The target is a (2Fe-2S)-binding protein from Streptomycetaceae, possibly a single domain of it.

Target sequence: MTDPGPASGDAPTGLLAAVGPYFAVRQGVPGEPPPAGLRPLRELYATGPGSALAERIPLVAERLGTAEPRVAASVLHLGLAARLWSVALGAAVLGAAVPDLHPDRTHAALPPQGPIDLWLPAAGPATRPASAVELRRVVVAENLVPLAAAVRSVTPVSEGLLWGNAASALAGALRVLHQHVCGTRPAAARAAHRFTDDLLALDPLADAGTLTCTGAAGPPAFRRTSCCLYYRVGPGAGICGDCVFDAPPARPARP

Starting nanobody, numbered sequentially along the chain: QVQLVESGGRLVQTGGSLRLSCAASGDTLIISVTGWFRQAPGKEREFVAAIIWSDGRTYYADSVAGRFTISRDNAKNTVALQMNSLKPEDTAIYYCAATDDLGPGGDYNYWGQGTQVTVSS

A model of the two together, with the target as the first chain:
């Protein structure tokens, strides 16, 4: 189904930068070319051998100290999802705008570590209020779906794992944003929570986990229904904060 | 696991300068972002500055931009916060924090014990 009209608007770059590095993004002005060294984001979604992900995953595995490519792929995917959700959720909450993250217009570079360097094209003022449906289109349909296909083209990870990662990344973005705004902008904190609740009710995230609050004003917590494989990153790694397990399962024998 | 240890907090006069240091040890290769947070008595902890280990990009809260500079020392696995033009409002416990590549991105998973900075009028 086609989108009935443009909902994207310029990102509130100053407000995003104040939240932290996963939220910070550069944005161009009309007619400005992307910075040198950045490539269209779509190139990260290329499939098969020789793709950017096929080249990157072994490097991530080496840095993590794991012999399992799918562990490295899961970690890489989680970080990319976190970057996208942070920018999108932050822009919606702080600027009332769905940012333009379309992979043909957005440019990126993968640093050796840390959040992907991200440059957004000029979008102009938003024509509609931000909504969970538009956030899903921009992040999930335009980015996470092709990313999941690209990851699965080079590693044997399940879709369930990847949608669990996407939901965990969204919950992580919520926690960071909530901490940033809860003391000074309580309406923004409530909006962040509402967007996240709505997004987690939409496919393909609907079965990925459960968002809860402890007490009336407790911080949000998320528990996924699938394993992210974090517990396999070498000795003593433990489990991720959103883990389906209560304790690390026994590690499988190495291949 | 990563351990973070801050140092350098002390009493300084308004308008003075101070340099904080954060030493990282343990599985430091997994660190992706190191930042500084602060917490004044009776207030919530707030973001101060961050640096991305791999490419050196820096980020600052509006309240400290232009006065504070975050930097890294690759050889020593340390991150420093140079604080200039200090004001009484900068009085706080300063915490070093780090994110890793292994969990949901953007969360600061590792925290130091904090170092006290007091700016006298």
């Amino acid at each position: 189904m086609t989108d009935p009209g443009p909902a994207s608007g310029d990102a509130p770059t100053g407000l995003l930068a104040a939240v932290g590095p996963y939220f910070a993004v550069r944005q161009g002005v009309p007619g400005e070319p992307p910075p040198a060294g950045l490539r269209p984001l779509r190139e990260l979604y290329a499939t098969g051998p020789g793709s950017a992900l096929a080249e990157r995953i072994p490097l991530v595995a080496e840095r993590l100290g794991t012999a399992e490519p799918r562990v490295a792929a899961s970690v890489l995917h989680l970080g990319l999802a976190a970057r996208l959700w942070s920018v999108a959720l932050g822009a919606a909450v702080l600027g009332a705008a769905v940012p333009d993250l379309h992979p043909d217009r957005t440019h990126a570079a993968l640093p050796p570590q840390g959040p992907i360097d991200l440059w957004l094209p000029a979008a102009g003022p938003a024509t509609r209020p931000a909504s969970a449906v538009e956030l899903r289109r921009v992040v999930v349909a335009e980015n996470l779906v092709p990313l999941a296909a690209a990851v699965r083209s080079v590693t044997p990870v399940s879709e369930g794992l990847l949608w669990g990662n996407a939901a965990s990344a969204l919950a992580g973005a919520l926690r960071v944003l909530h901490q940033h705004v809860c003391g000074t902008r309580p309406a923004a904190a409530r909006a962040a929570h509402r967007f996240t609740d709505d997004l987690l009710a939409l496919d393909p995230l609907a079965d990925a986990g459960t968002l809860t609050c402890t007490g009336a004003a407790g911080p949000p917590a998320f528990r996924r229904t699938s394993c992210c494989l974090y517990y396999r990153v070498g000795p003593g790694a433990g489990i991720c904060g959103d883990c389906v397990f209560d304790a690390p399962p026994a590690r499988p024998a190495r291949p | 696991q990563v351990q973070l240890v801050e140092s350098g907090g002390r009493l300084v006069q308004t308008g003075g300068s101070l340099r904080l240091s954060c030493a990282a040890s343990g599985d430091t290769l997994i660190i992706s972002v190191t930042g500084w947070f602060r917490q004044a008595p009776g207030k919530e902890r707030e973001f101060v500055a961050a640096i991305i280990w791999s490419d050196g990009r820096t980020y600052y809260a509006d309240s400290v931009a232009g006065r504070f500079t975050i930097s890294r020392d690759n050889a020593k696995n340390t991150v420093a916060l140079q604080m200039n033009s200090l004001k009484p409002e900068d009085t706080a416990i300063y915490y070093c924090a780090a994110t890793d590549d292994l969990g949901p991105g953007g969360d600061y998973n590792y925290w130091g014990q904090g170092t006290q900075v007091t700016v006298s009028s």

All structures here were modelled, and every effect on binding was computed from a predicted interface rather than measured.

Trial 1 combined V33I, D101T, P104L and Y108R, and computed binding went down. In the parent, Val33 of CDR1 had rested against target Pro21 and Pro115, while Asp101 of CDR3 formed a salt bridge with target Arg63. Threonine cannot supply that charge, a plausible cost, but the variant could not be placed reliably, so the cause remained open. The starting design stayed the parent.

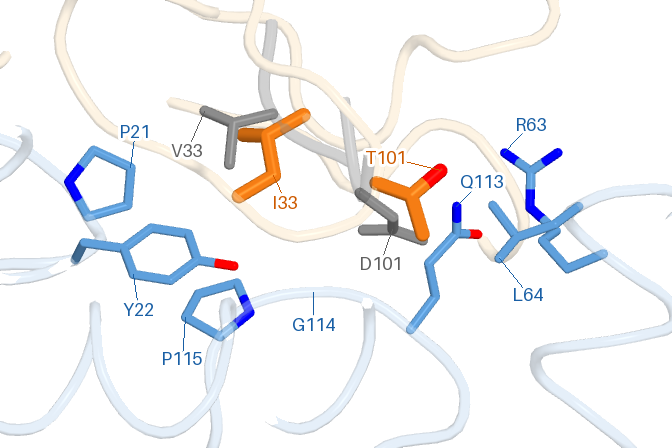
D101T and V33I near target Pro21, Arg63 and Pro115, with old side chains in gray, new ones in orange and target residues in blue. In every panel, a dashed line is a polar contact in that particular model; the text goes by what most predictions agree on, which may be fewer bonds.

Trial 2 made D101E and D107E, giving a far better predicted binder that became the parent. Both CDR3 positions kept their salt bridges, Glu101 with target Arg63 and Glu107 with target Arg175. Glu107 also lay against that arginine, and the binder's Leu102 gained contact with target Val75. Glutamate carries the same charge as aspartate one carbon farther out, so the extra reach probably suited these pairings, though the two mutations were not tested separately.

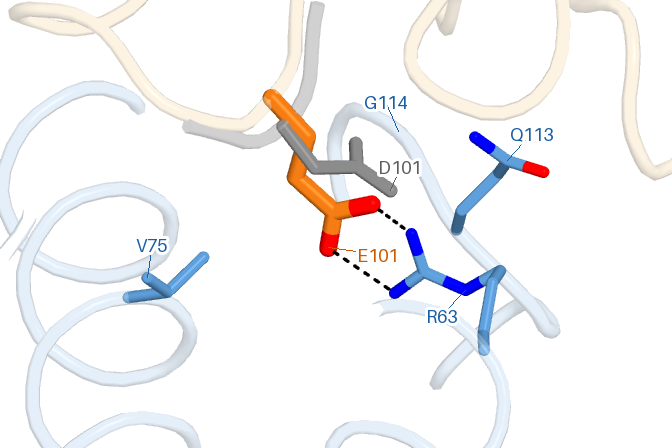
D101E beside target Arg63, Val75, Gln113 and Gly114.

Trial 3 introduced D100Y and L102P in CDR3, and the variant was predicted to bind more weakly. Leu102 had sat against a largely nonpolar patch of target Leu64, Val75, Tyr230 and Val233. The shorter proline only grazed the target, and Tyr100 found no lasting partner. Losing the leucine's hydrophobic contacts was a likely cost, and the parent was kept.

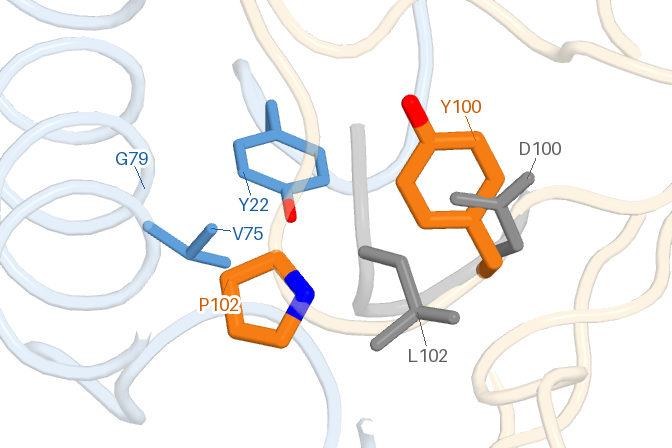
L102P and D100Y with target Tyr22, Val75 and Gly79, the old binder overlaid on the new pose.

With I52R and T99L in trial 4, computed binding rose sharply, and both were carried forward. Ile52 in CDR2 had simply leaned on target Pro115. Arginine stretched along target Pro111 and Gly114, hydrogen-bonded to the Pro115 backbone and formed a salt bridge with target Asp117. Its long chain and charged tip seemed well matched to a loop that ends at an acid. In CDR3, Leu99 met target Tyr22 where threonine had made no steady contact, so either mutation could have contributed.

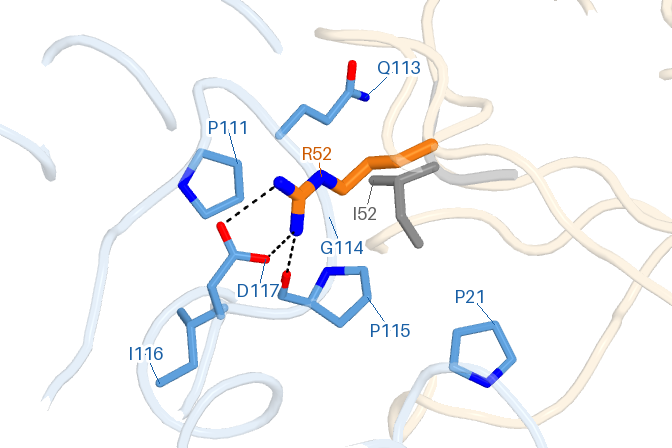
I52R alongside target Pro111, Gly114, Pro115 and Asp117.

Trial 5 paired R52Q with Y59I in CDR2 and produced a far poorer predicted binder, which was dropped. Gln52 still touched target Pro115 but lost the backbone hydrogen bond and the salt bridge to target Asp117. Ile59 kept the tyrosine's contacts with target Pro21 and Ala24 and added Ala17, which made position 52 the likelier source of the loss.

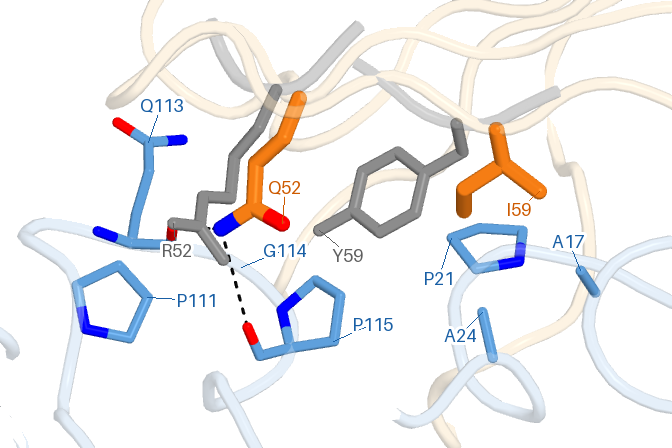
R52Q and Y59I with target Ala17, Pro21, Ala24 and Pro115.

Trial 6 brought together L29F, R57A, Y108F and N109H. The variant was predicted to bind more tightly and became the parent. Phe108 in CDR3 settled against target Pro21, which the tyrosine had only brushed, and aromatic rings often pair well with proline. Phe29 in CDR1 lost the leucine's backbone hydrogen bond to target Gln113, and His109 made no steady contact. Ala57 in CDR2 gave up a salt bridge to target Asp117, perhaps dispensable because the binder's Arg52 also engaged that acid. The gain could not be assigned to any one mutation.

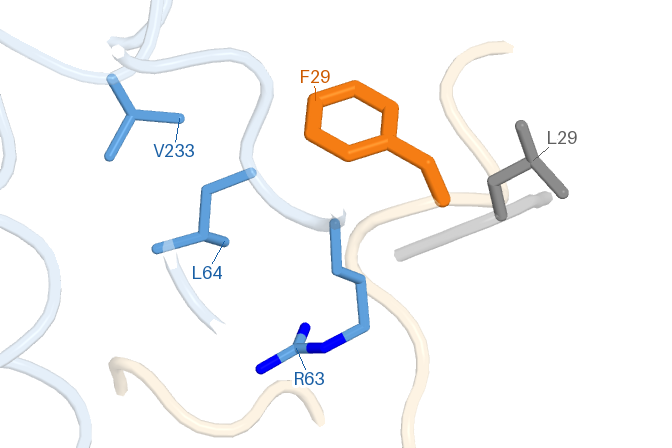
L29F near target Arg63, Leu64 and Val233.

In trial 7, R52S and P104F lowered computed binding, and the parent stood. Serine was too short to replace the arginine's contacts and merely skimmed target Gln113. In CDR3, Phe104 kept the proline's contact with target Ser168 and exchanged Asp242 for Leu78 and Cys240. Any benefit from the larger ring was apparently outweighed.

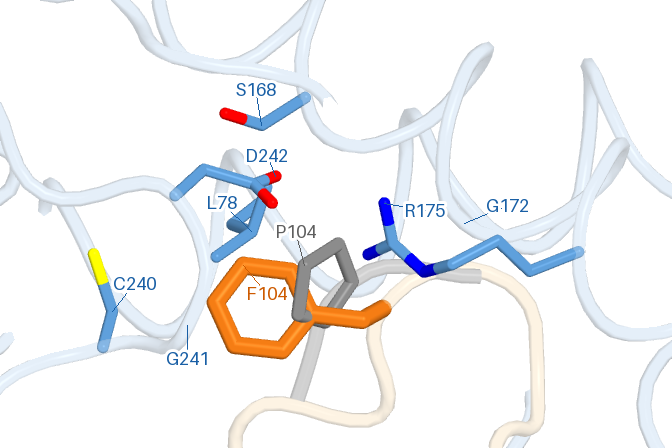
P104F among target Leu78, Ser168, Cys240 and Asp242.

Trial 8 tested R52L, E101D, G106D and F108R, and the result was predicted to bind much more weakly. The model gave no trustworthy pose, and the variant was discarded. The mutations removed the charge facing target Asp117, shortened the acid facing target Arg63 and replaced the ring on target Pro21. They also put a charge at binder position 106, close to nonpolar target Ala82 and Val176. Any of these could have hurt.

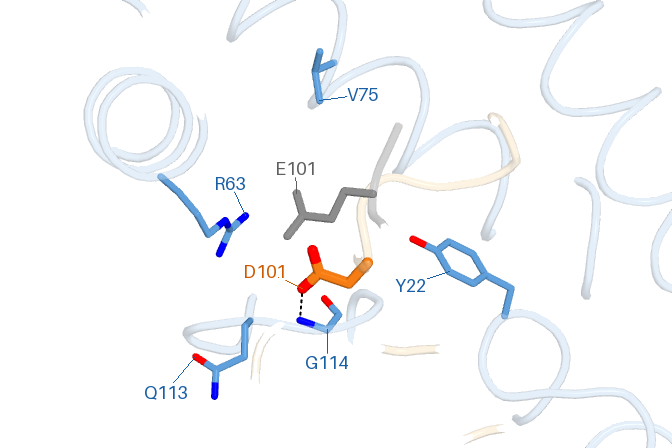
E101D with target Arg63, Gln113 and Gly114.

R52V and P104Y, in trial 9, made a poorer predicted binder and were not kept. Tyr104 reached target Leu78, Ser168 and Cys240, just as phenylalanine had. Val52 contacted target Gln113 but could offer neither a charge nor a side-chain hydrogen bond. Because both aromatic replacements at 104 came with the loss of Arg52, their own worth remained unknown.

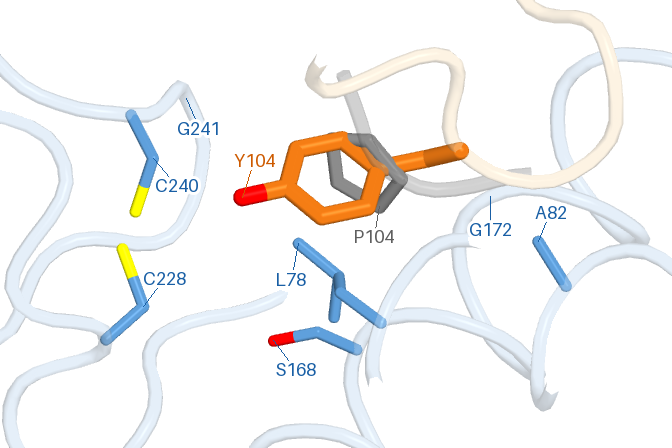
P104Y near target Leu78, Ser168 and Cys240.

Trial 10 made I30T and G105R, and computed binding stayed about the same, so the parent was retained. Thr30 in CDR1 made only glancing contact. Gly105 in CDR3 had lightly touched several target residues, whereas arginine lay against target Tyr22, Val75, Gly79 and Ala82 and hydrogen-bonded to the Val75 backbone. The added contacts brought no net gain, possibly because sheltering a charge without an acidic partner is costly.

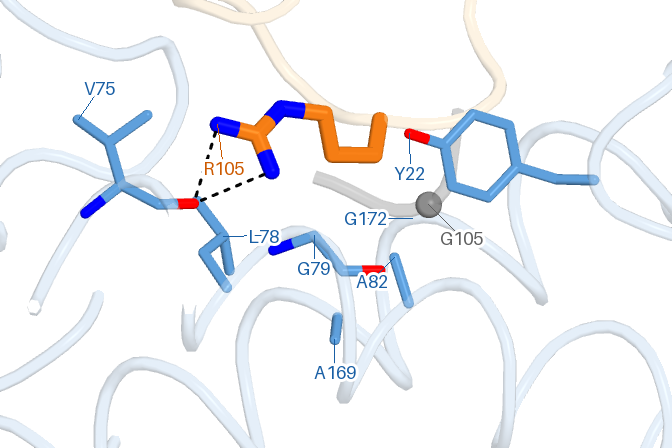
G105R among target Tyr22, Val75, Gly79 and Ala82.

Trial 11 changed CDR2 with R52N and S54F, and computed binding fell. Asn52 hydrogen-bonded to the backbone of target Gln113 but no longer engaged Asp117. Phe54 kept the serine's contacts with target Pro112 and Gln113 and added Arg63, yet lost its hydrogen bond to the Gln113 backbone. The new contacts seemingly did not repay the lost polar ones, and the parent remained.

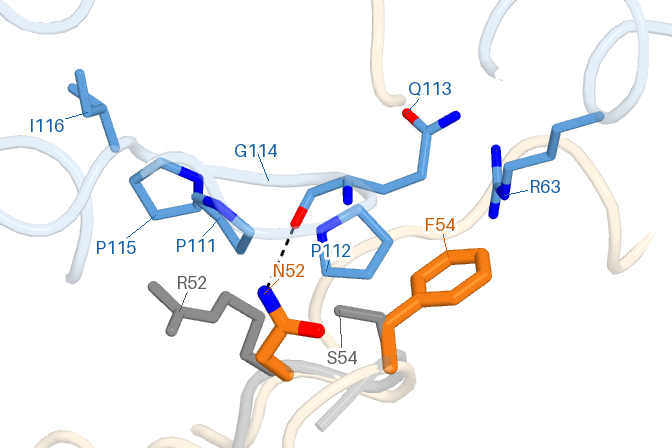
R52N and S54F with target Arg63, Pro112, Gln113 and Pro115.

Trial 12 combined Y59F and F108M, yielding a much poorer predicted binder that was set aside. Both parent residues had rested on target Pro21. Met108 still did, but Phe59 drew away, the pose shifted, and the binder's Ser54 lost its hydrogen bond to target Gln113. The hydroxyl at 59 or the ring at 108 may have helped seat the nanobody, but the contacts did not explain so large a drop.

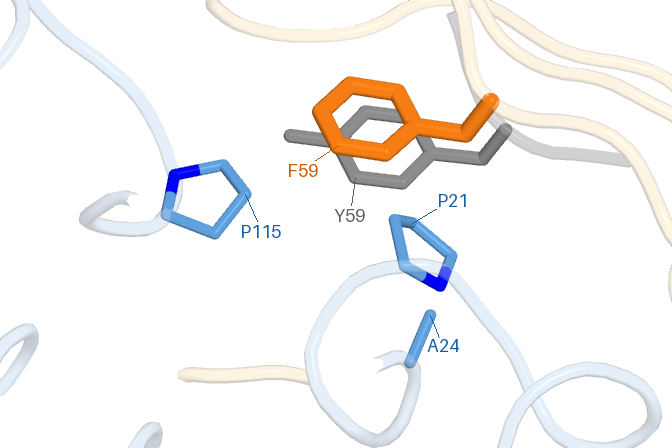
Y59F near target Pro21, Ala24 and Pro115.

For I31N and R52W in trial 13, computed binding went down steeply, leaving the parent in place. Asn31 in CDR1 lost the isoleucine's backbone hydrogen bond to target Gln113. Trp52 covered target Gln113, Gly114 and Pro115 but formed no salt bridge, suggesting that bulk could not substitute for arginine's chemistry. The nanobody shifted, and its framework Phe47 left target Ala18 and Val19.

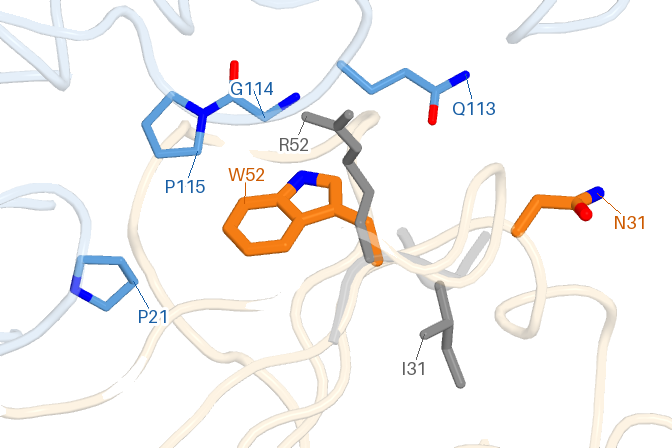
R52W and I31N with target Gln113, Gly114 and Pro115, the old binder overlaid on the new pose.

Trial 14 joined R52S to E107Q. This variant was predicted to bind far more weakly and was not carried forward. Ser52 again only skimmed target Gln113. Neutral Gln107 lost the salt bridge to target Arg175 and hydrogen-bonded to target Ser86 instead, in a shifted pose. The fall exceeded that of trial 7, which also contained R52S, hinting that the charge at 107 mattered, although the accompanying mutations differed.

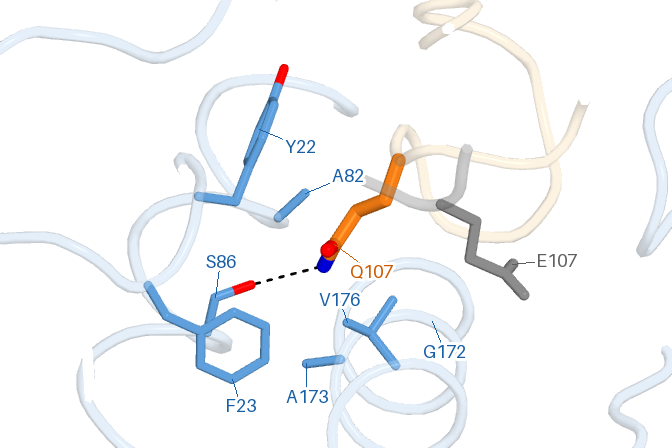
E107Q near target Tyr22, Ser86 and Val176.

Trial 15 introduced D55E, L102D, G105D and F108P, and computed binding dropped heavily, so the parent was kept. No reliable complex emerged. In the parent, Asp55 of CDR2 had touched target Pro112, Leu102 had met target Val75 and Tyr230, and Gly105 had faced mostly uncharged helical surface. Acids at 102 and 105 probably suited those surroundings poorly, and proline at 108 removed the aromatic partner of target Pro21.

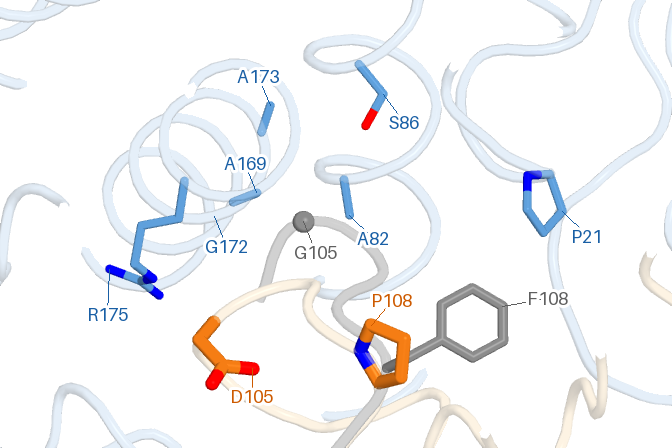
G105D and F108P with target Pro21, Ala82 and Ala169, the variant overlaid on the parent's pose.

Trial 16 made F29W and E101R, a far poorer predicted binder that was also dropped. Phe29 had been peripheral, whereas Glu101 had paired with target Arg63 and hydrogen-bonded to the backbone of target Gly114. Arginine at 101 would set like charges together. Repulsion was a reasonable inference, but without a dependable pose the tryptophan could not be ruled out.

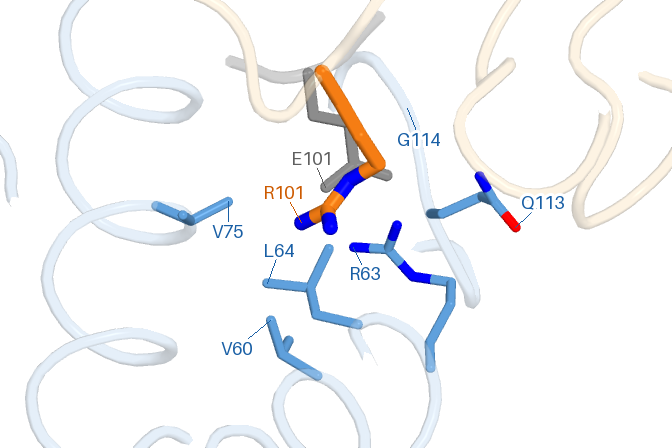
E101R near target Arg63, Gln113 and Gly114, the variant overlaid on the parent's pose.

The best design was the one from trial 6, carrying L29F, I52R, R57A, T99L, D101E, D107E, Y108F and N109H. It was predicted to bind far more tightly than the start, with a confidently modelled interface.

Final sequence: QVQLVESGGRLVQTGGSLRLSCAASGDTFIISVTGWFRQAPGKEREFVAAIRWSDGATYYADSVAGRFTISRDNAKNTVALQMNSLKPEDTAIYYCAALDELGPGGEFHYWGQGTQVTVSS

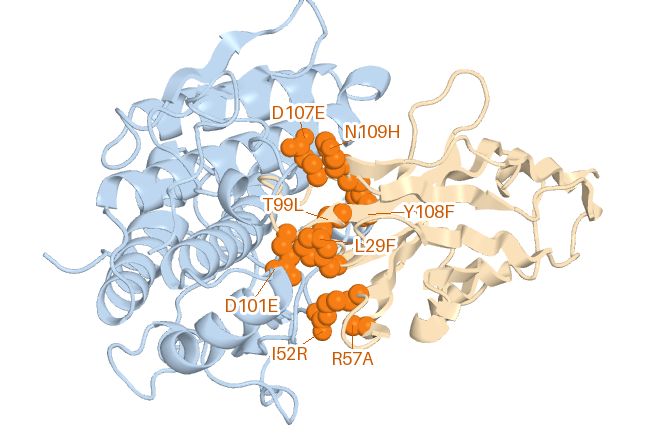
The whole final complex, with the target in pale blue, the binder in pale orange and side chains that differ from the start as orange spheres.

The predictions favored long, oppositely charged side chains facing the target's charges: arginine at binder position 52 for target Asp117, and glutamates at 101 and 107 for target Arg63 and Arg175. Every variant that replaced Arg52 fared worse, though each carried other mutations too. Around these pairs, the favored design placed Leu99 on target Tyr22, Leu102 on target Val75 and Tyr230, and the rings of Phe47, Tyr59 and Phe108 on target Pro21. The binder's Ser54 and the backbone of its Ile31 held target Gln113 through hydrogen bonds. The predictions argued against removing or reversing the paired charges at 52, 101 and 107, putting proline or an acid at 102, and trading well-placed polar bonds for bulk.